A nanobody against Mth938 domain-containing protein

The target is Mth938 domain-containing protein: MTSPEIASLSWGQMKVKGSNTTYKDCKVWPGGSRTWDWRETGTEHSPGVQPADVKEVVEKGVQTLVIGRGMSEALKVPSSTVEYLKKHGIDVRVLQTEQAVKEYNALVAQGVRVGGVFHSTC

The starting nanobody, numbered sequentially along its chain: EVQLVESGGGLVQPGGSLTLSCAASGFTFSNYDMAWYRQAPGKKRELVAGISDDGGAFYMDSVKGRFTISRDNAKNSVYLQMNSLRAEDTAVYYCAANDAYSSDPEIYWGQGTLVTVSS

Predicted structure:
Amino acid sequence: MTSPEIASLSWGQMKVKGSNTTYKDCKVWPGGSRTWDWRETGTEHSPGVQPADVKEVVEKGVQTLVIGRGMSEALKVPSSTVEYLKKHGIDVRVLQTEQAVKEYNALVAQGVRVGGVFHSTC
Amino acid sequence: EVQLVESGGGLVQPGGSLTLSCAASGFTFSNYDMAWYRQAPGKKRELVAGISDDGGAFYMDSVKGRFTISRDNAKNSVYLQMNSLRAEDTAVYYCAANDAYSSDPEIYWGQGTLVTVSS
């Protein structure tokens, strides 16, 4: 299965190609996407993205995982989450969400098995 | 039922200041991201500034350094302080809300308040 392209990004709204859902916070992986619901893991902007937030995408089998940390970079990504990804052999890219979408889509175009978690507000 | 009520619009000279207010009801305010949008005649509605449920702020480039968004969760209110106003800031300004924790991208809209910047 191939990683789906992110079709659009604006404040609080993301669309993923092949999905009829418009997302505010989004998980994507080769063959799929779904809502990233922070209530499932108890995530807040600080201390930020937890290993539990990325585990589902990791388990889909990705080479690279892109984290979009918000339009104003308010979402923190603690070192524990980065080390979790590295321990699983995953190349992690942590970026402001507009740049993260560009990087993610570039990797999709290269045929990389790329996944991501994206925060489309602050 | 969700209600967003804007106030504070009016006529102001270039270089002047206004404060817009938006009073919210019908939802748990602290669970919502809030934003101001504007729509000038003949143009699409566009985001001006957003503020997350925990207070992080985002601004369009043309208003950075001039506008400040803030929220007061105790008063269920969001504000837009507009300084150094220019003619191109003339628009109807809309308060907007979306659930910070839901995947549903529905945006709730206020009725709008007119800001006119003219000498």

All structures and outcomes here come from computational predictions of the binding interface, and none has been measured.

The binder carrying G50E in CDR2 is predicted to underperform the starting design. The glycine only grazes target W11 and C122, and with glutamate the binder cannot be placed reliably. There is probably little room for a long, charged side chain so near the tryptophan.

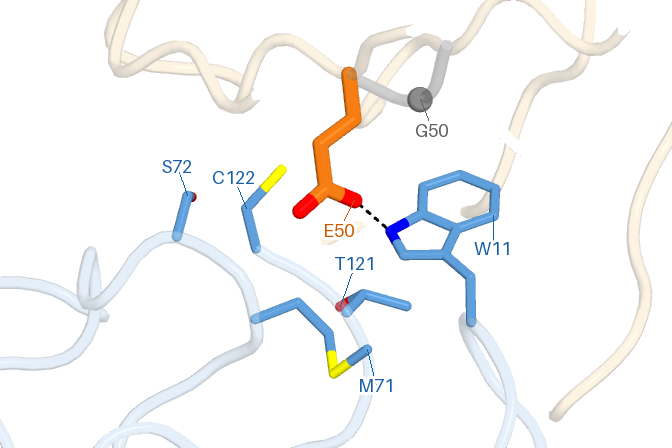
G50E near target W11, M71, S72, T121 and C122, with the old side chain gray, the new one orange and target residues blue. Only one of the repeated predictions is pictured each time, with dashes for its possible hydrogen bonds; the text follows the consensus of the predictions, so the two can differ.

Next to the starting design, still the current lead, the D54T mutant is expected to bind worse. This CDR2 aspartate hydrogen-bonds to target H45, whereas the mutant has no convincing pose. Neutral, branched threonine may be unable to reproduce that bond.

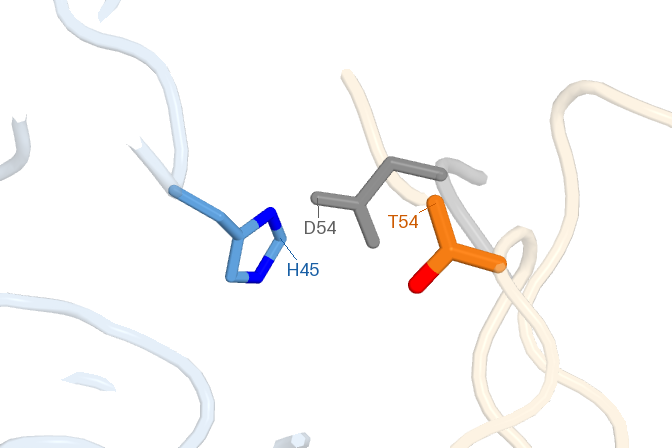
D54T beside target H45.

With D33T in CDR1, the modelled binder associates less readily than the current lead. The aspartate forms a salt bridge with target K24, and both hydrogen-bonds to and rests against target T121. Threonine cannot supply the charge, a plausible cause, though the mutant's placement is too uncertain to confirm it.

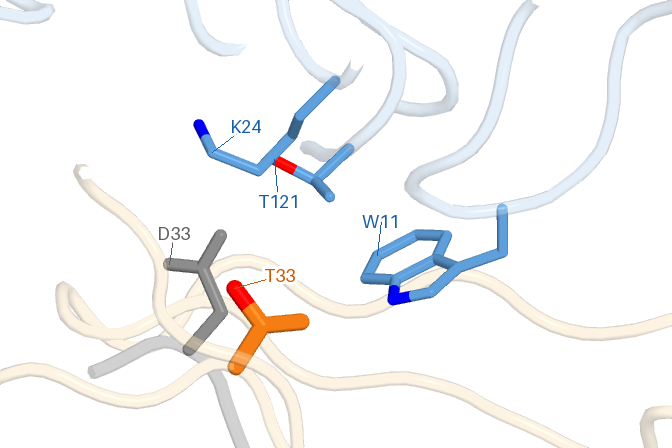
D33T with target W11, K24 and T121.

G56A in CDR2 probably boosts affinity, according to the prediction. Glycine hardly reaches target C122, while alanine packs against it, so the added methyl seems to fill a small gap. This mutant becomes the current lead.

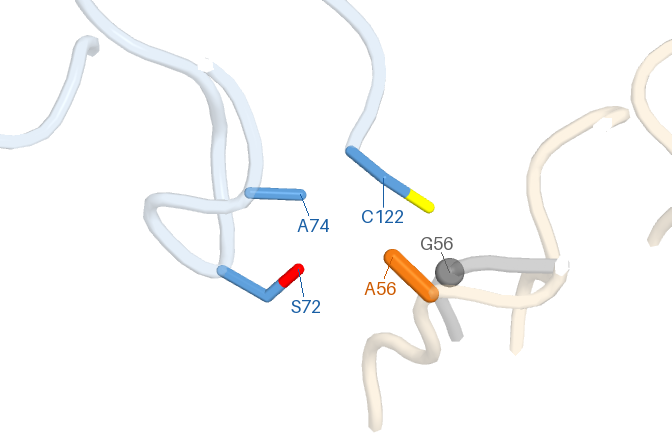
G56A with target S72, A74 and C122.

Adding N98V in CDR3 gives a binder predicted to outperform the current lead by a wide margin. Asparagine only brushes target G12 and K24, but valine sits against target W11, K24 and T121. The pose shifts, bringing binder A35 and Y37 onto target W11 and binder D33 onto target C122. Binder D33 gives up its salt bridge, D54 its hydrogen bond and A56 its recently gained packing. Better nonpolar cover for the tryptophan apparently outweighs those losses, and N98V is carried forward with G56A.

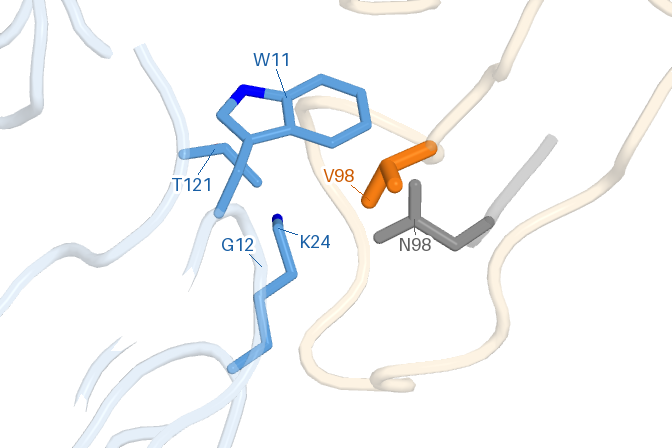
N98V with target W11, G12, K24 and T121.

Compared with this new lead, the F58K mutant binds far worse in the prediction. The CDR2 phenylalanine lies against target W11, M71, S72 and C122, and with lysine no dependable pose emerges. A flexible, charged chain is presumably a poor substitute for a ring on this largely nonpolar patch.

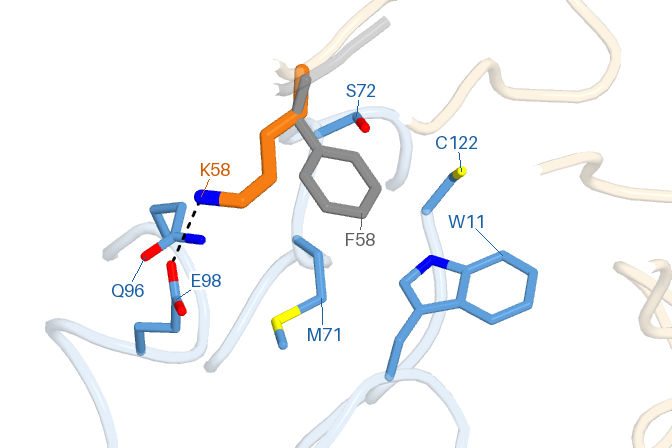
F58K with target W11, M71, S72, Q96, E98 and C122.

The S102H mutant is expected to associate less readily than the current lead. In CDR3, the serine's backbone hydrogen-bonds to target K24, while histidine finds no consistent partner. Binder D33 regains its salt bridge and D54 its bond to target H45, but binder F58 leaves target W11 and binder A56 loses a backbone bond to target S72. The larger residue may disturb how the loop seats.

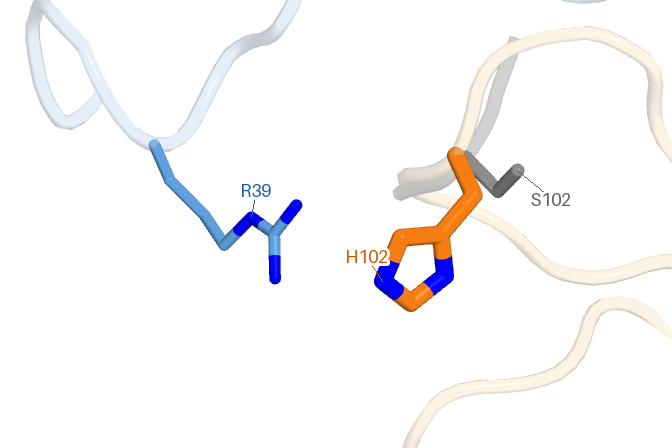
S102H near target R39, with the old binder laid onto the new pose.

By the computation, D54E in CDR2 probably leaves affinity about unchanged. In the current lead the aspartate merely skims target A74, and glutamate makes no lasting contact. Keeping the charge at a now peripheral position seems to cost little, and the lead retains D54.

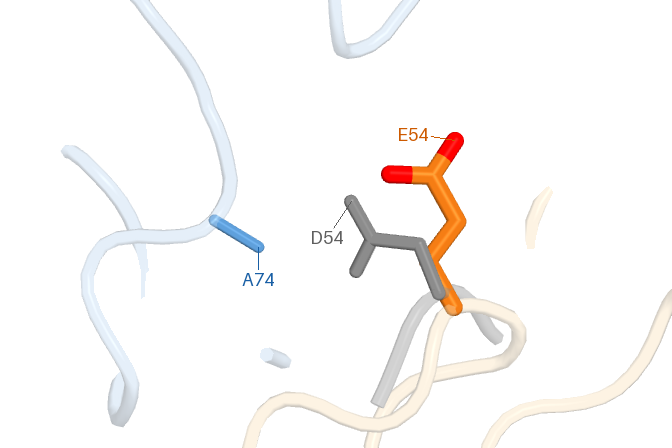
D54E beside target A74.

The binder with A35K in CDR1 is predicted to fall far short of the current lead. Alanine fits against target W11, and the lysine mutant has no well-defined placement. Both bulk and charge are likely to be hard to accommodate there.

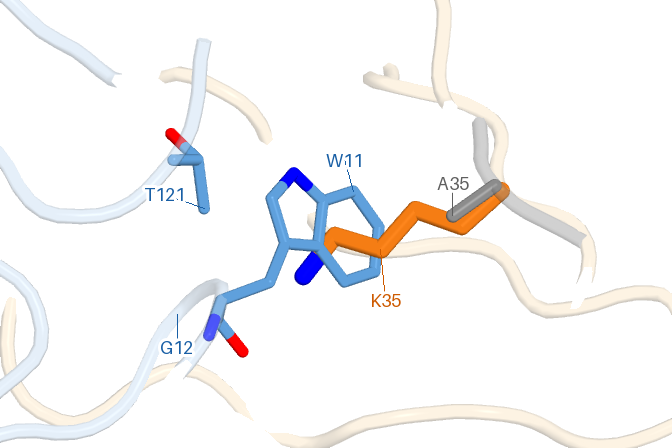
A35K laid onto the earlier design's pose, with target W11, G12 and T121.

Against the current lead, the P105N mutant shows much weaker computed binding. This CDR3 proline rests on target T22 and K24; asparagine keeps the lysine contact and hydrogen-bonds to the backbone of T22. Elsewhere, despite new contacts from binder Y101 and S103, binder F58 loses target W11 and C122, and binder V98 loses target T121. Proline's rigidity may help hold the central packing in register.

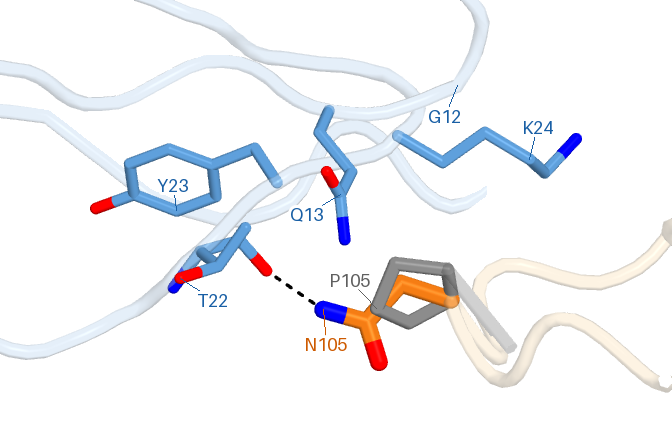
P105N with target G12, Q13, T22, Y23 and K24.

With A57N in CDR2, the binder is modelled as associating less readily than the current lead. Alanine scarcely meets target S72, while the asparagine's backbone hydrogen-bonds to it. However, the pose shifts: binder A56 loses its own bond to that serine, and binder D33 and S52 come off target C122. The D33 salt bridge returns, but binder D54 approaches the like-charged target E44, which may add to the cost.

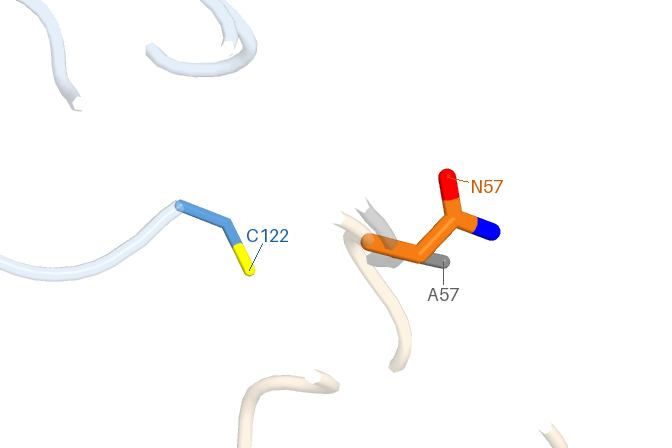
A57N near target C122, with the old binder laid onto the new pose.

D104Q in CDR3 is predicted to lower affinity sharply. The aspartate has only glancing contact with target K24, as glutamine does with target T21 and T22, so local contacts explain little. The binder does move, recovering the D33 salt bridge but losing its F58 contact with target W11 and its A56 bond to target S72. Perhaps the aspartate supports the loop's shape.

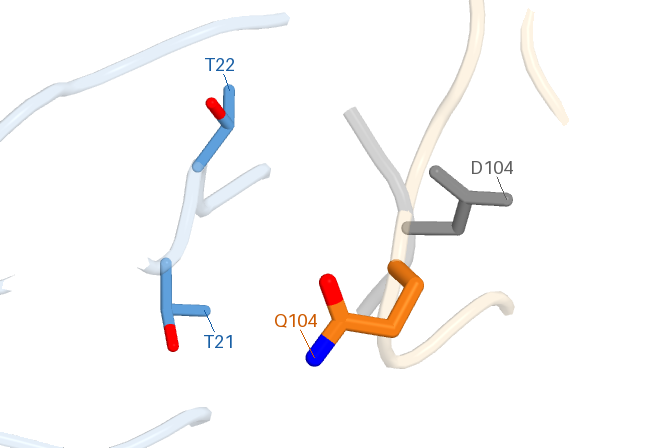
D104Q near target T21 and T22, with the old binder laid onto the new pose.

The binder carrying A100I in CDR3 is expected to outperform the current lead greatly. Isoleucine preserves alanine's backbone hydrogen bond to target K24 and also reaches target W38 and H45, whose rings suit a larger hydrophobic side chain. Binder Y101 joins it on W38, binder D53 hydrogen-bonds to H45, and binder D33 packs against target T121. The gain seems to come from extending the interface while preserving what was there. The lead now carries G56A, N98V and A100I.

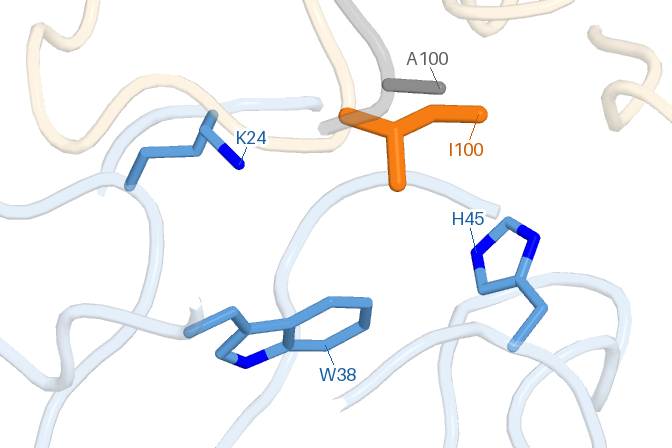
A100I with target K24, W38 and H45.

Next to that lead, the A57L mutant is computed to bind far worse. Like alanine, leucine hardly engages target S72. Some contacts appear elsewhere, but binder A56 loses its bond to S72 and binder F58 leaves target W11. Together with A57N, this suggests that a larger residue here unsettles its CDR2 neighbours.

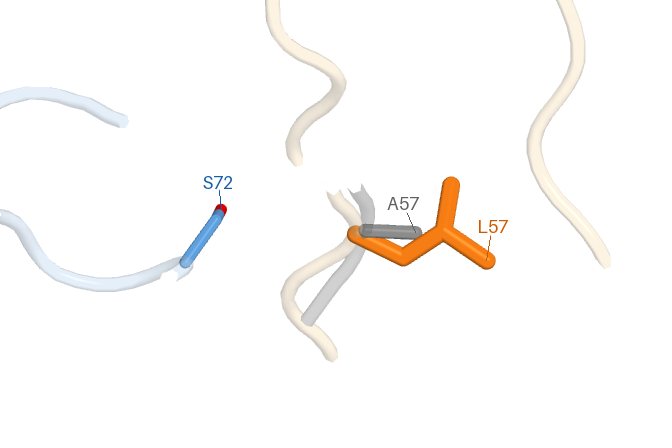
A57L beside target S72.

The D99T mutant associates much less readily than the current lead in the prediction. This CDR3 aspartate hydrogen-bonds through its backbone to target K24, which threonine only brushes. Contacts also rearrange, with binder D33 trading its packing on target T121 and C122 for W11, and binder Y37 leaving that tryptophan. Since the lost bond involves the backbone, threonine probably acts by altering the loop's conformation.

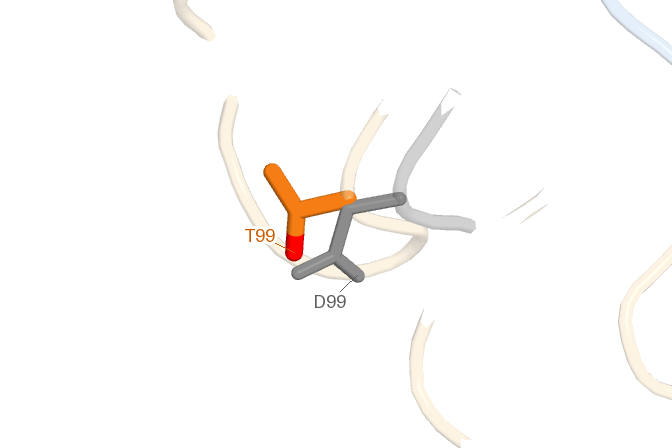
D99T, with no target residue close enough to be drawn.

As modelled, V98A in CDR3 probably makes little difference to affinity. Alanine keeps valine's contact with target W11 but drops target K24 and T121, while binder I107 gains contact with the tryptophan. A small nonpolar group against that ring may be enough here. The current lead keeps valine.

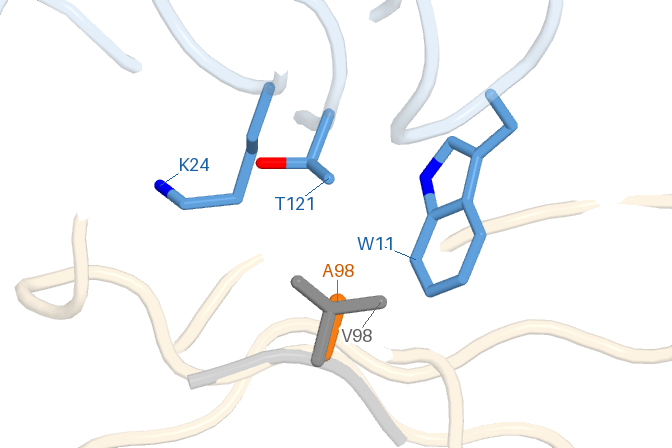
V98A with target W11, K24 and T121.

The best design overall combines G56A, N98V and A100I and is predicted to bind far better than the start: EVQLVESGGGLVQPGGSLTLSCAASGFTFSNYDMAWYRQAPGKKRELVAGISDDGAAFYMDSVKGRFTISRDNAKNSVYLQMNSLRAEDTAVYYCAAVDIYSSDPEIYWGQGTLVTVSS

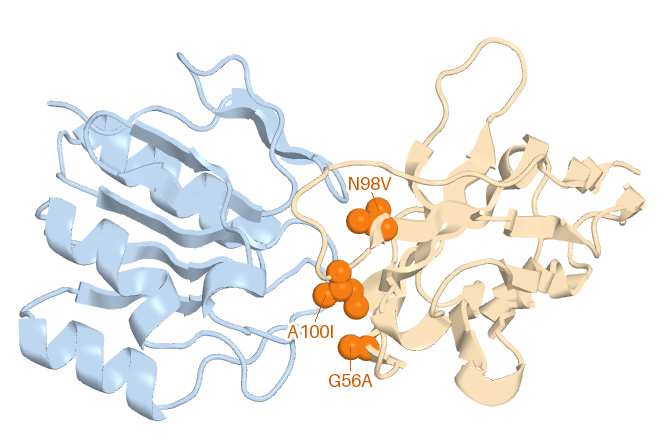
The whole final complex, with the target pale blue, the binder pale orange and the side chains changed by G56A, N98V and A100I as orange spheres.

The predictions favor a binder that surrounds target W11 with nonpolar surface: a small residue at binder position 35, framework Y37 and L47, valine or alanine at 98, and an aromatic F58 that also covers target M71, S72 and C122. They reward a larger hydrophobic residue at 100, where isoleucine meets target W38 and H45, supported by binder Y101 and D53. Alanine is preferred to glycine at 56, and aspartate to threonine at 33, where it ends up hydrogen-bonding to target T121 and the backbone of C122.

They also favor a CDR3 shaped to offer target K24 backbone hydrogen bonds from binder positions 99, 100 and 102, with D99, S102, D104 and P105 retained. The changes to avoid are long, charged side chains at binder positions 35, 50 and 58, and extra bulk at 57. A new hydrogen bond or restored salt bridge does not appear to compensate when binder F58 slips off the target's W11.